The target is a DNA-binding transcriptional regulator of the MarR family, from Actinomycetes: MFNPGMLGVVSDDDIPWLTCEETRGWVHLVGALMALPPTIDAQLKRDAGLNFFEYSILAELSMSPGRTRQMRLLAQLANGSQSRLSHAVQRLEKFGWVQRRACPTENRAVEAVLTDSGMAKVVETAPGHVREVRRTVIDVLSPQELEQLQQICRKVLAATSPQTLDVIDHVPPPSDAQCGSPEA

The starting design is a minibinder of 63 residues: GKTLSEELTELARHKLEALKATPSWSGLTEEHIDKIVEIFEKLNEEQLVQMNMLFFLLYTTRR

Structure prediction before any mutation:
């Protein structure tokens, strides 16, 4: 009786293991993806008294009709469970940025409403957030490296989420300058 | 009555209209919005949730 494993001949040929260089590329990508969210979260907590989840709730409400959204939909959009969302909204209510109320058009549903103070909070939080995006990504890259990052990410999106790439391609450049160029 | 997919698609249109009203995104036309909404109408619920996150990025990094 012959056991192929005794000769070391067979199983690894069928598995497309990463090479050394491919492993290094993969580990750097995942390392950056793992490091960025906690870094942004720490910045928001330090500068605004919010975590990223709370900031995303406020921003989402600010973009919603009447600054209002049902809690169940908001939980889906904020990538969290309803219980996690309720806990966050309770905290935002304590600061006066959000109020909860019964939904007038759906029995047993609860809405979250962004207050005027909450809208002001979204607006005043944005500059510190932009500075952190610059510190962590934008300003550590040359213009050439940022374009290379875009092209790399386009290839990855084409393989993983072509609909995301399609949406991005339908959003025109910002209108205040040619693709973010400063104006005097 | 509305499905979650319909609610997420309507929300996306509203958010795009809100973006269009800002100085940075005034070049976003109704034609752009219509094309994006057409894409959204073909997506499942998980994809729709993911796509709505893109507008957060545009909203929070421009004036």
């Amino acid at each position: 009786m012959f056991n192929p494993g005794m000769l070391g001949v067979v199983s690894d040929d069928d598995i497309p293991w990463l090479t050394c260089e491919e492993t290094r590329g993969w580990v750097h990508l995942v390392g950056a993806l793992m490091a960025l969210p906690p870094t942004i979260d720490a910045q928001l907590k330090r500068d605004a008294g919010l975590n990223f989840f709370e900031y995303s709730i406020l921003a989402e409400l600010s973009m919603s009709p009447g600054r209002t959204r049902q809690m169940r939909l908001l939980a889906q959009l904020a990538n969290g469970s309803q219980s996690r969302l309720s806990h966050a909204v309770q905290r935002l209510e304590k600061f006066g940025w959000v109020q909860r109320r019964a939904c007038p058009t759906e029995n047993r549903a609860v809405e979250a409403v962004l207050t005027d103070s909450g809208m002001a909070k979204v607006v005043e939080t944005a500059p510190g957030h932009v500075r952190e995006v610059r510190r962590t990504v934008i300003d550590v890259l040359s213009p050439q490296e940022l374009e290379q990052l875009q092209q790399i990410c386009r290839k990855v999106l084409a393989a993983t989420s072509p609909q995301t790439l399609d949406v991005i391609d339908h959003v025109p450049p910002p209108s205040d300058a040619q693709c973010g160029s400063p104006e005097a | 009555g509305k499905t979650l997919s319909e609610e997420l698609t309507e929300l996306a249109r509203h958010k795009l209209e809100a973006l269009k009203a800002t100085p940075s995104w005034s070049g976003l036309t109704e034609e752009h919005i219509d094309k994006i909404v057409e894409i959204f109408e073909k997506l499942n619920e998980e994809q729709l949730v993911q796509m709505n996150m893109l507008f957060f990025l545009l909203y929070t990094t421009r004036r």

The binder has three helices. Helix 1 lies against a mixed patch of the target, where charged Glu60, Arg69 and Arg72 sit beside nonpolar Met63, Leu73 and Leu77. The following loop and helix 2 run along the target's C-terminal stretch, from Asp166 to Ser175. Helix 3 meets both that region and the target helix bearing Phe52 and Tyr55.

All structures and binding effects here are computed, not measured. Each round places one or more mutations in the parent, meaning the best binder so far.

Round 1 changes Leu11 to His and Lys15 to Ile in helix 1, and Ile39 to Val in helix 2. The modelled interaction gets weaker. His11 forms hydrogen bonds to the target's Glu60 and Arg69, but Ile15 cannot keep the lysine's salt bridge to Glu60, and the shorter Val39 no longer reaches target His170. Helix 3 also sheds some packing. These losses may outweigh the new bonds, although the mutations cannot be judged separately.

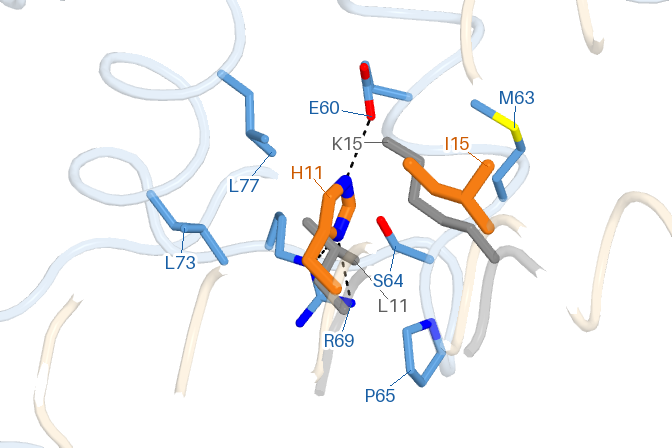
Leu11 to His and Lys15 to Ile near target Glu60, Met63 and Arg69, with old side chains gray, new ones orange and target residues blue. Only one of the repeated predictions is pictured each time, with dashes for its possible hydrogen bonds; the text counts only contacts that most of the models share.

Round 2 combines Leu19 to Arg, Ile39 to Lys and Phe55 to Leu, one in each helix, and is predicted to impair binding severely. In the parent, Leu19 rests on target Met63, Phe55 grazes it, and Ile39 lies against target Asp166, Val167 and His170. The variant cannot be placed reliably on the target, so there are no new contacts to inspect. Putting charges at two packing positions at once is a possible cause.

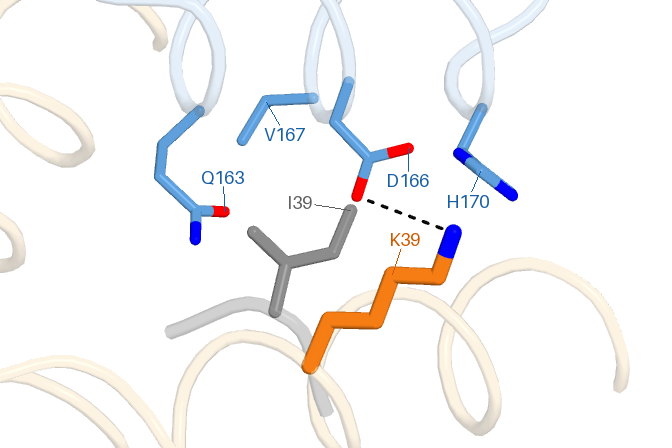
Ile39 to Lys, shown with target Asp166, Val167 and His170.

In round 3, Leu8 to Asp in helix 1 weakens the modelled interaction. The leucine packs against target Leu73, whereas the aspartate gives up that contact for a salt bridge with target Arg69. Elsewhere, binder Phe40 leaves target Val167 and binder Leu58 meets target Val171. A carboxylate is costly to pull out of water, and the new ion pair apparently does not repay the lost nonpolar packing.

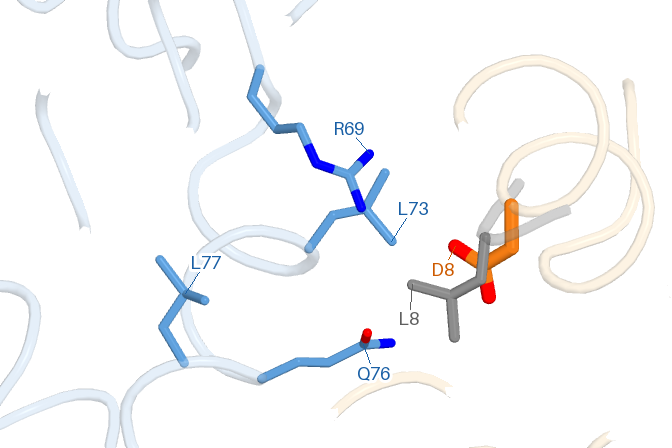
Leu8 to Asp beside target Arg69 and Leu73.

Round 4 takes Ser24 to Asn, in the loop after helix 1, and predicted binding suffers. The main chains of this residue and target Ser175 stay hydrogen-bonded, but a further bond from the binder backbone to that serine disappears. Helix 3 also loses contacts with target Tyr55, Val167 and Pro174. The small serine may allow a loop shape that seats the rest of the binder better.

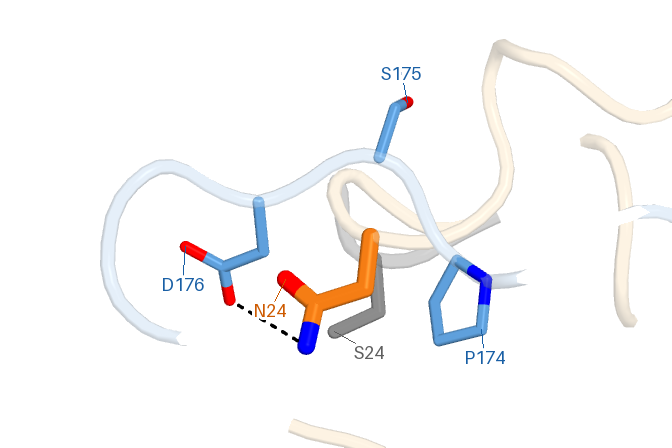
Ser24 to Asn next to target Pro174, Ser175 and Asp176.

Round 5 alters helix 1 with Glu7 to Leu, Leu8 to Val and His14 to Met. The modelled interaction becomes much weaker. In the parent, Glu7 pairs with target Arg72, Leu8 touches target Leu73, and His14 leans on target Ser64 and Pro65. No dependable bound arrangement emerges for the variant, so contacts cannot show which change matters most.

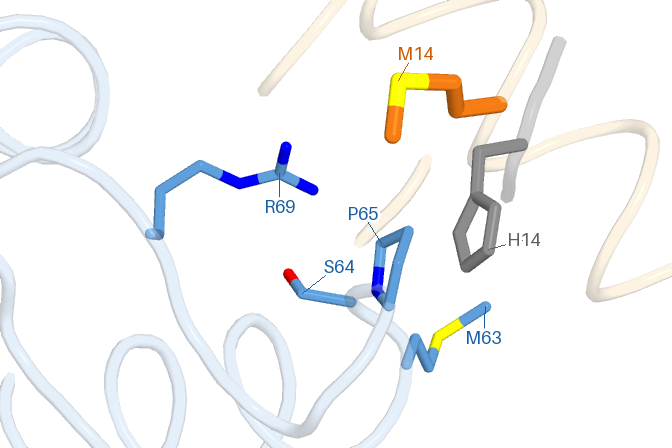
His14 to Met, shown with target Ser64, Pro65 and Arg69.

Round 6 reverses a charge with Glu7 to Lys, and predicted binding is essentially unchanged. The salt bridge to target Arg72 goes, and the lysine finds no lasting partner. That bridge seems to contribute little, as is common for ion pairs that water can reach. The starting design remains the parent.

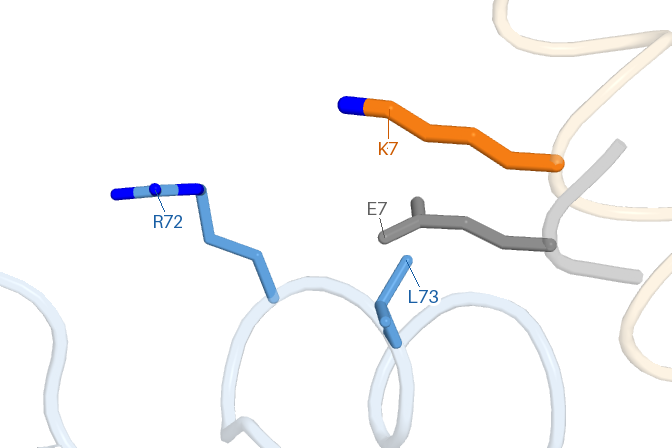
Glu7 to Lys near target Arg72 and Leu73.

In round 7, Leu11 to Met makes the modelled interaction much stronger. Leucine at this helix 1 position touches target Arg69 and Leu77, while methionine lies against Glu60, Arg69 and Leu73. Nearby, binder His14 trades its contact with target Ser64 for a hydrogen bond to Arg69. The longer, unbranched side chain probably fits better among the target's leucines and the carbon stems of its charged residues. This variant becomes the parent.

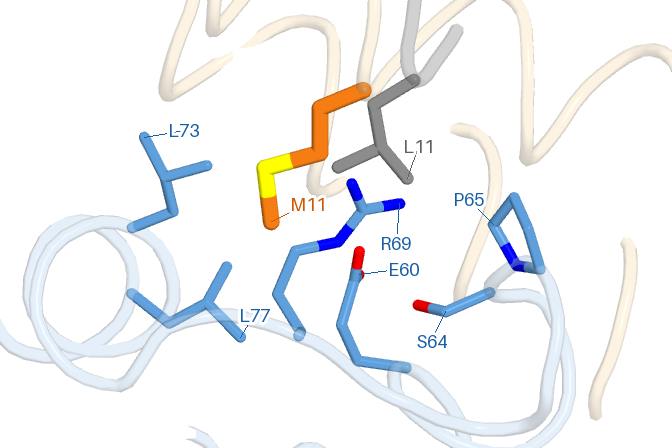
Leu11 to Met among target Glu60, Arg69, Leu73 and Leu77.

Round 8 joins Glu7 to Lys with two helix 3 mutations, Leu54 to Ile and Thr60 to Ile. Together they are predicted to impair binding. Lys7 pairs with target Glu106 but sits close to the like charge of Arg72. Ile54, like the leucine before it, hardly reaches the target. Ile60 keeps the threonine's contact with target Tyr55 and adds Phe52 and His129. Packing shifts elsewhere too, with binder Ile36 leaving target Val167, so the decline cannot be assigned to one mutation.

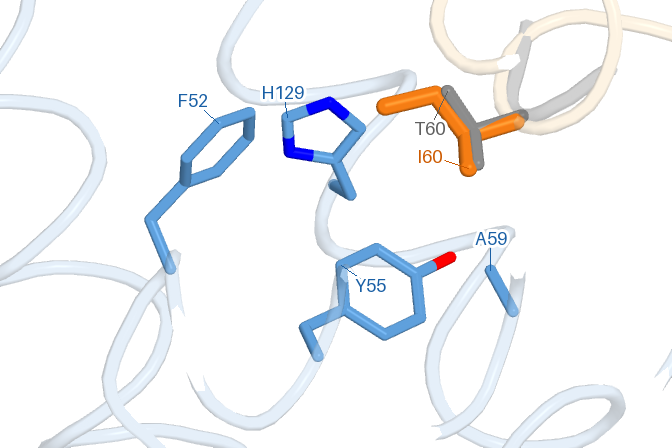
Thr60 to Ile beside target Phe52, Tyr55 and His129.

Round 9, Gln50 to Lys in helix 3, leaves the modelled interaction about where it was. The glutamine only brushes target Ser161, and the lysine makes no persistent contact. A position on the rim plausibly accepts either polar side chain, and the parent keeps Gln50.

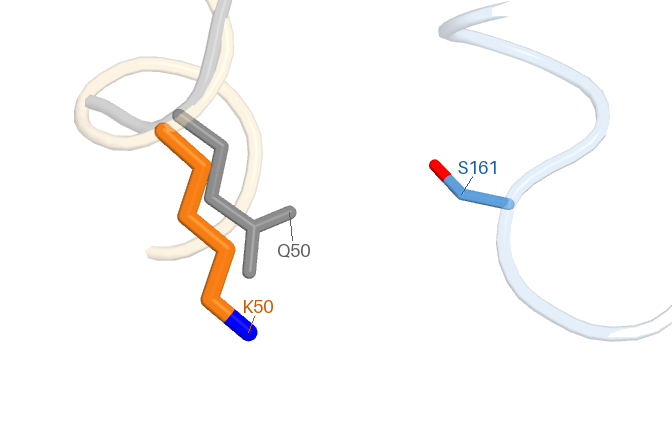
Gln50 to Lys near target Ser161.

Round 10 changes Ile39 to Tyr, which is predicted to impair binding. The tyrosine still meets target Val167 and His170 but loses Asp166. Its neighbours on helix 2 are affected as well: Lys35 parts from target His170, and Ile36 from target Val167. A broad, rigid ring may be hard to accommodate where these two helices meet.

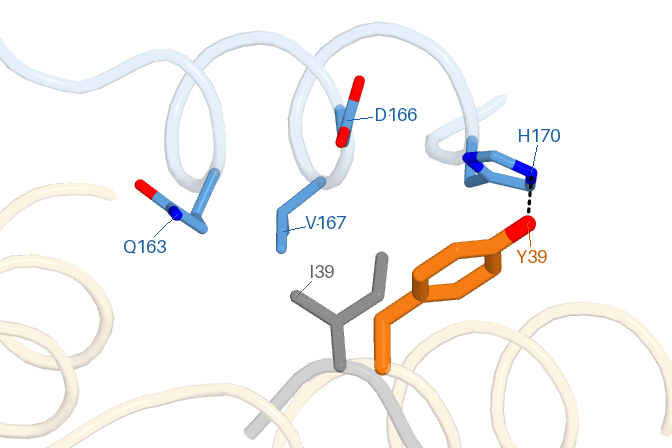
Ile39 to Tyr, shown with target Asp166, Val167 and His170.

With Leu43 to Phe in round 11, predicted binding holds steady. This residue sits in the loop between helices 2 and 3, against target Gln163. The ring keeps that contact and extends to target Val167, while binder Gln47 slips off Gln163. The gain and loss may cancel, and the mutation is not kept.

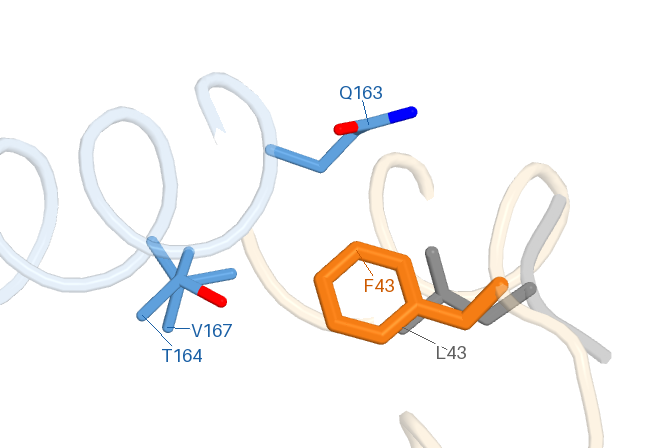
Leu43 to Phe beside target Gln163 and Val167.

Round 12 tries Glu7 to Gln, with no appreciable effect on the modelled interaction. Glutamine loses the salt bridge to target Arg72 but rests on target Leu73, as the glutamate does in the current parent. Together with round 6, this suggests that position 7 has little need of a negative charge. Glu7 stays.

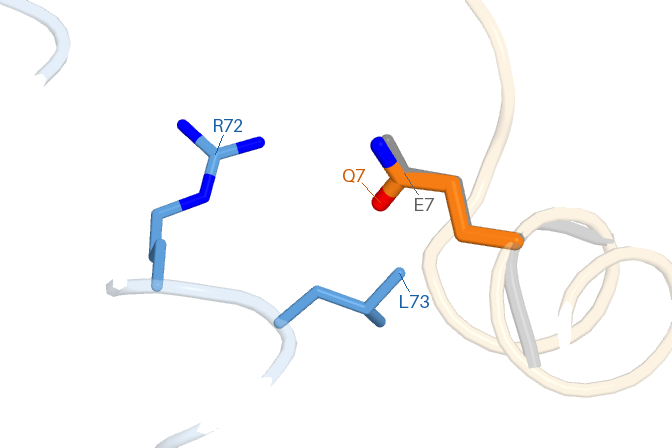
Glu7 to Gln next to target Arg72 and Leu73.

Round 13 introduces Lys35 to Met, Leu54 to Pro and Phe55 to Asn, and predicted binding falls sharply. The parent's Lys35 lies on target His170 and its Phe55 on target Val167, while Leu54 is only in glancing contact. The variant has no trustworthy placement, so any explanation rests on general chemistry. Proline lacks the backbone hydrogen that a helix needs and could disrupt helix 3, while asparagine removes a large nonpolar surface next to it.

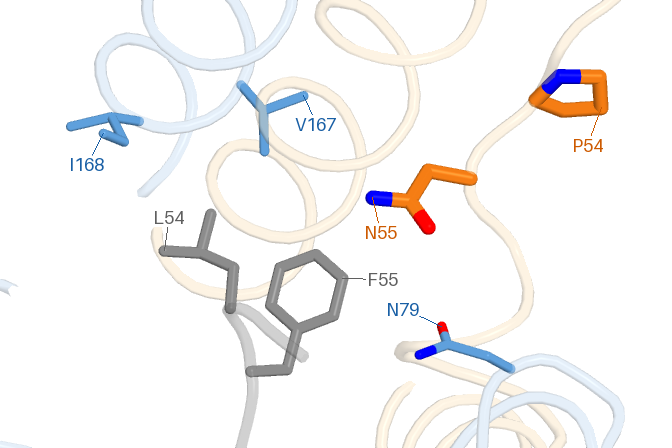
Leu54 to Pro and Phe55 to Asn, overlaid on the parent's pose near target Asn79, Val167 and Ile168.

In round 14, Ile39 to Arg leaves the modelled interaction about as strong as the parent's. Arginine gives up packing on target Val167 but forms a salt bridge with Asp166 and a hydrogen bond to His170. Binder Lys35 and Ile36 lose the same contacts as they do with Tyr39, so the new polar bonds may supply compensation that tyrosine lacks. A positive charge here is therefore unlikely to explain round 2 by itself. The parent retains Ile39.

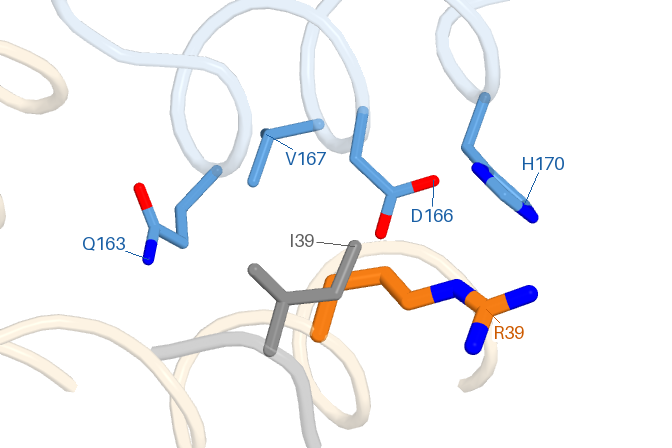
Ile39 to Arg beside target Asp166, Val167 and His170.

Round 15 changes Phe56 to Ile in helix 3 and is predicted to improve binding. The phenylalanine lies across target Phe52, Tyr55, Ser56 and Ala59. Isoleucine stays on target Ser56 and touches Met63 and Leu77 instead of the others. Meanwhile, binder Met53 reaches target Leu77 and binder Leu57 reaches target Phe52. The smaller side chain may let its neighbours settle closer to the target. Ile56 joins Met11 in the parent.

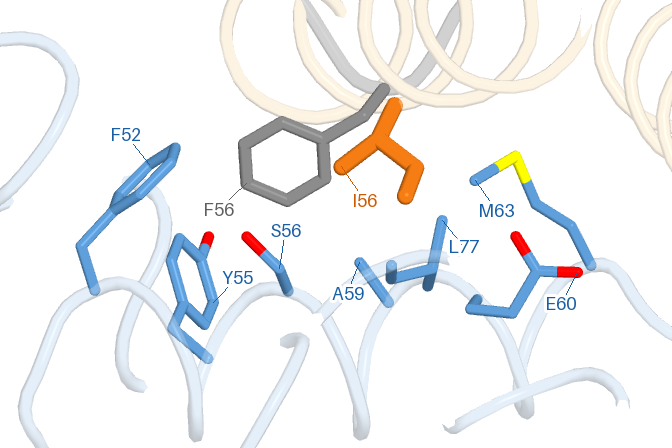
Phe56 to Ile among target Phe52, Ser56, Met63 and Leu77.

Round 16 mutates the adjacent Leu57 to Glu, and predicted binding stays much the same. Packing against target Phe52 gives way to a hydrogen bond with target His129, while binder Tyr59 loses its hydrogen bond to target Ser62. With both a nonpolar and a polar partner in reach, position 57 appears to tolerate either chemistry. The leucine is kept.

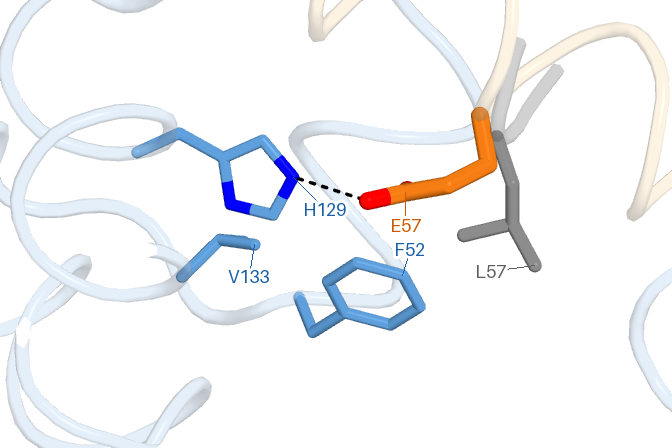
Leu57 to Glu near target Phe52 and His129.

Round 17 combines Leu43 to Met, Thr60 to Ile and Arg63 to Leu. The modelled interaction gets stronger, and all three are carried forward. Met43 keeps the contact with target Gln163, and Ile60 packs against target His129 as well as Tyr55. At the binder's C terminus, Arg63 only skims target Gln178, whereas Leu63 settles on target Val122 and Ala126. Added nonpolar packing at this end is a plausible cause, but no mutation is tested alone, and Ile60 also appears in the weaker variant of round 8.

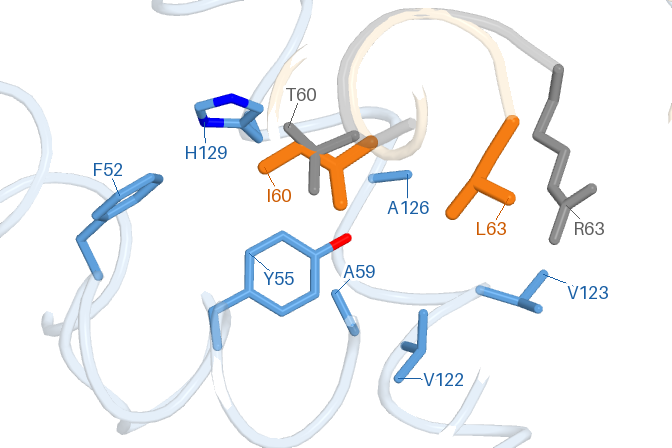
Thr60 to Ile and Arg63 to Leu with target Tyr55, Val122, Ala126 and His129.

The best design overall is the round 17 variant: GKTLSEELTEMARHKLEALKATPSWSGLTEEHIDKIVEIFEKMNEEQLVQMNMLFILLYITRL

It carries Leu11 to Met, Leu43 to Met, Phe56 to Ile, Thr60 to Ile and Arg63 to Leu. Its interface is modelled with confidence, and its predicted binding is much stronger than that of the starting design.

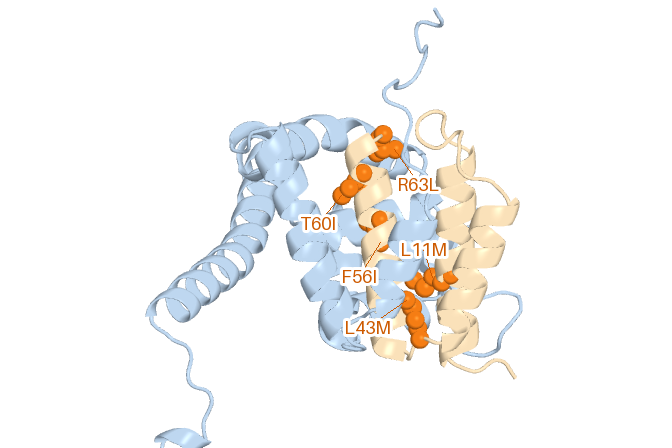
The final complex, with the target pale blue, the binder pale orange and side chains that differ from the start as orange spheres.

Against this target, the predictions favor nonpolar side chains of the right shape over sheer bulk or extra salt bridges. The clearest preferences are a flexible methionine at binder position 11, against target Glu60, Arg69 and Leu73, and isoleucine over phenylalanine at binder position 56. They also favor Leu8 over aspartate, and a small Ser24 where the binder backbone meets target Ser175. Met43, Ile60 and Leu63 are favored as a group, with the last two covering the target patch formed by Tyr55, Val122, Ala126 and His129. Binder position 39 accepts either isoleucine for packing or arginine for pairing with target Asp166. The bridge from binder Lys15 to target Glu60 looks worth keeping, though it is never tested alone.

Binder positions 7, 50 and 57 appear tolerant of the single changes tried. The predictions argue against an acid at position 8, asparagine at 24, tyrosine at 39 and, less certainly, proline within helix 3 or the replacement of several nonpolar contact residues with polar ones at once.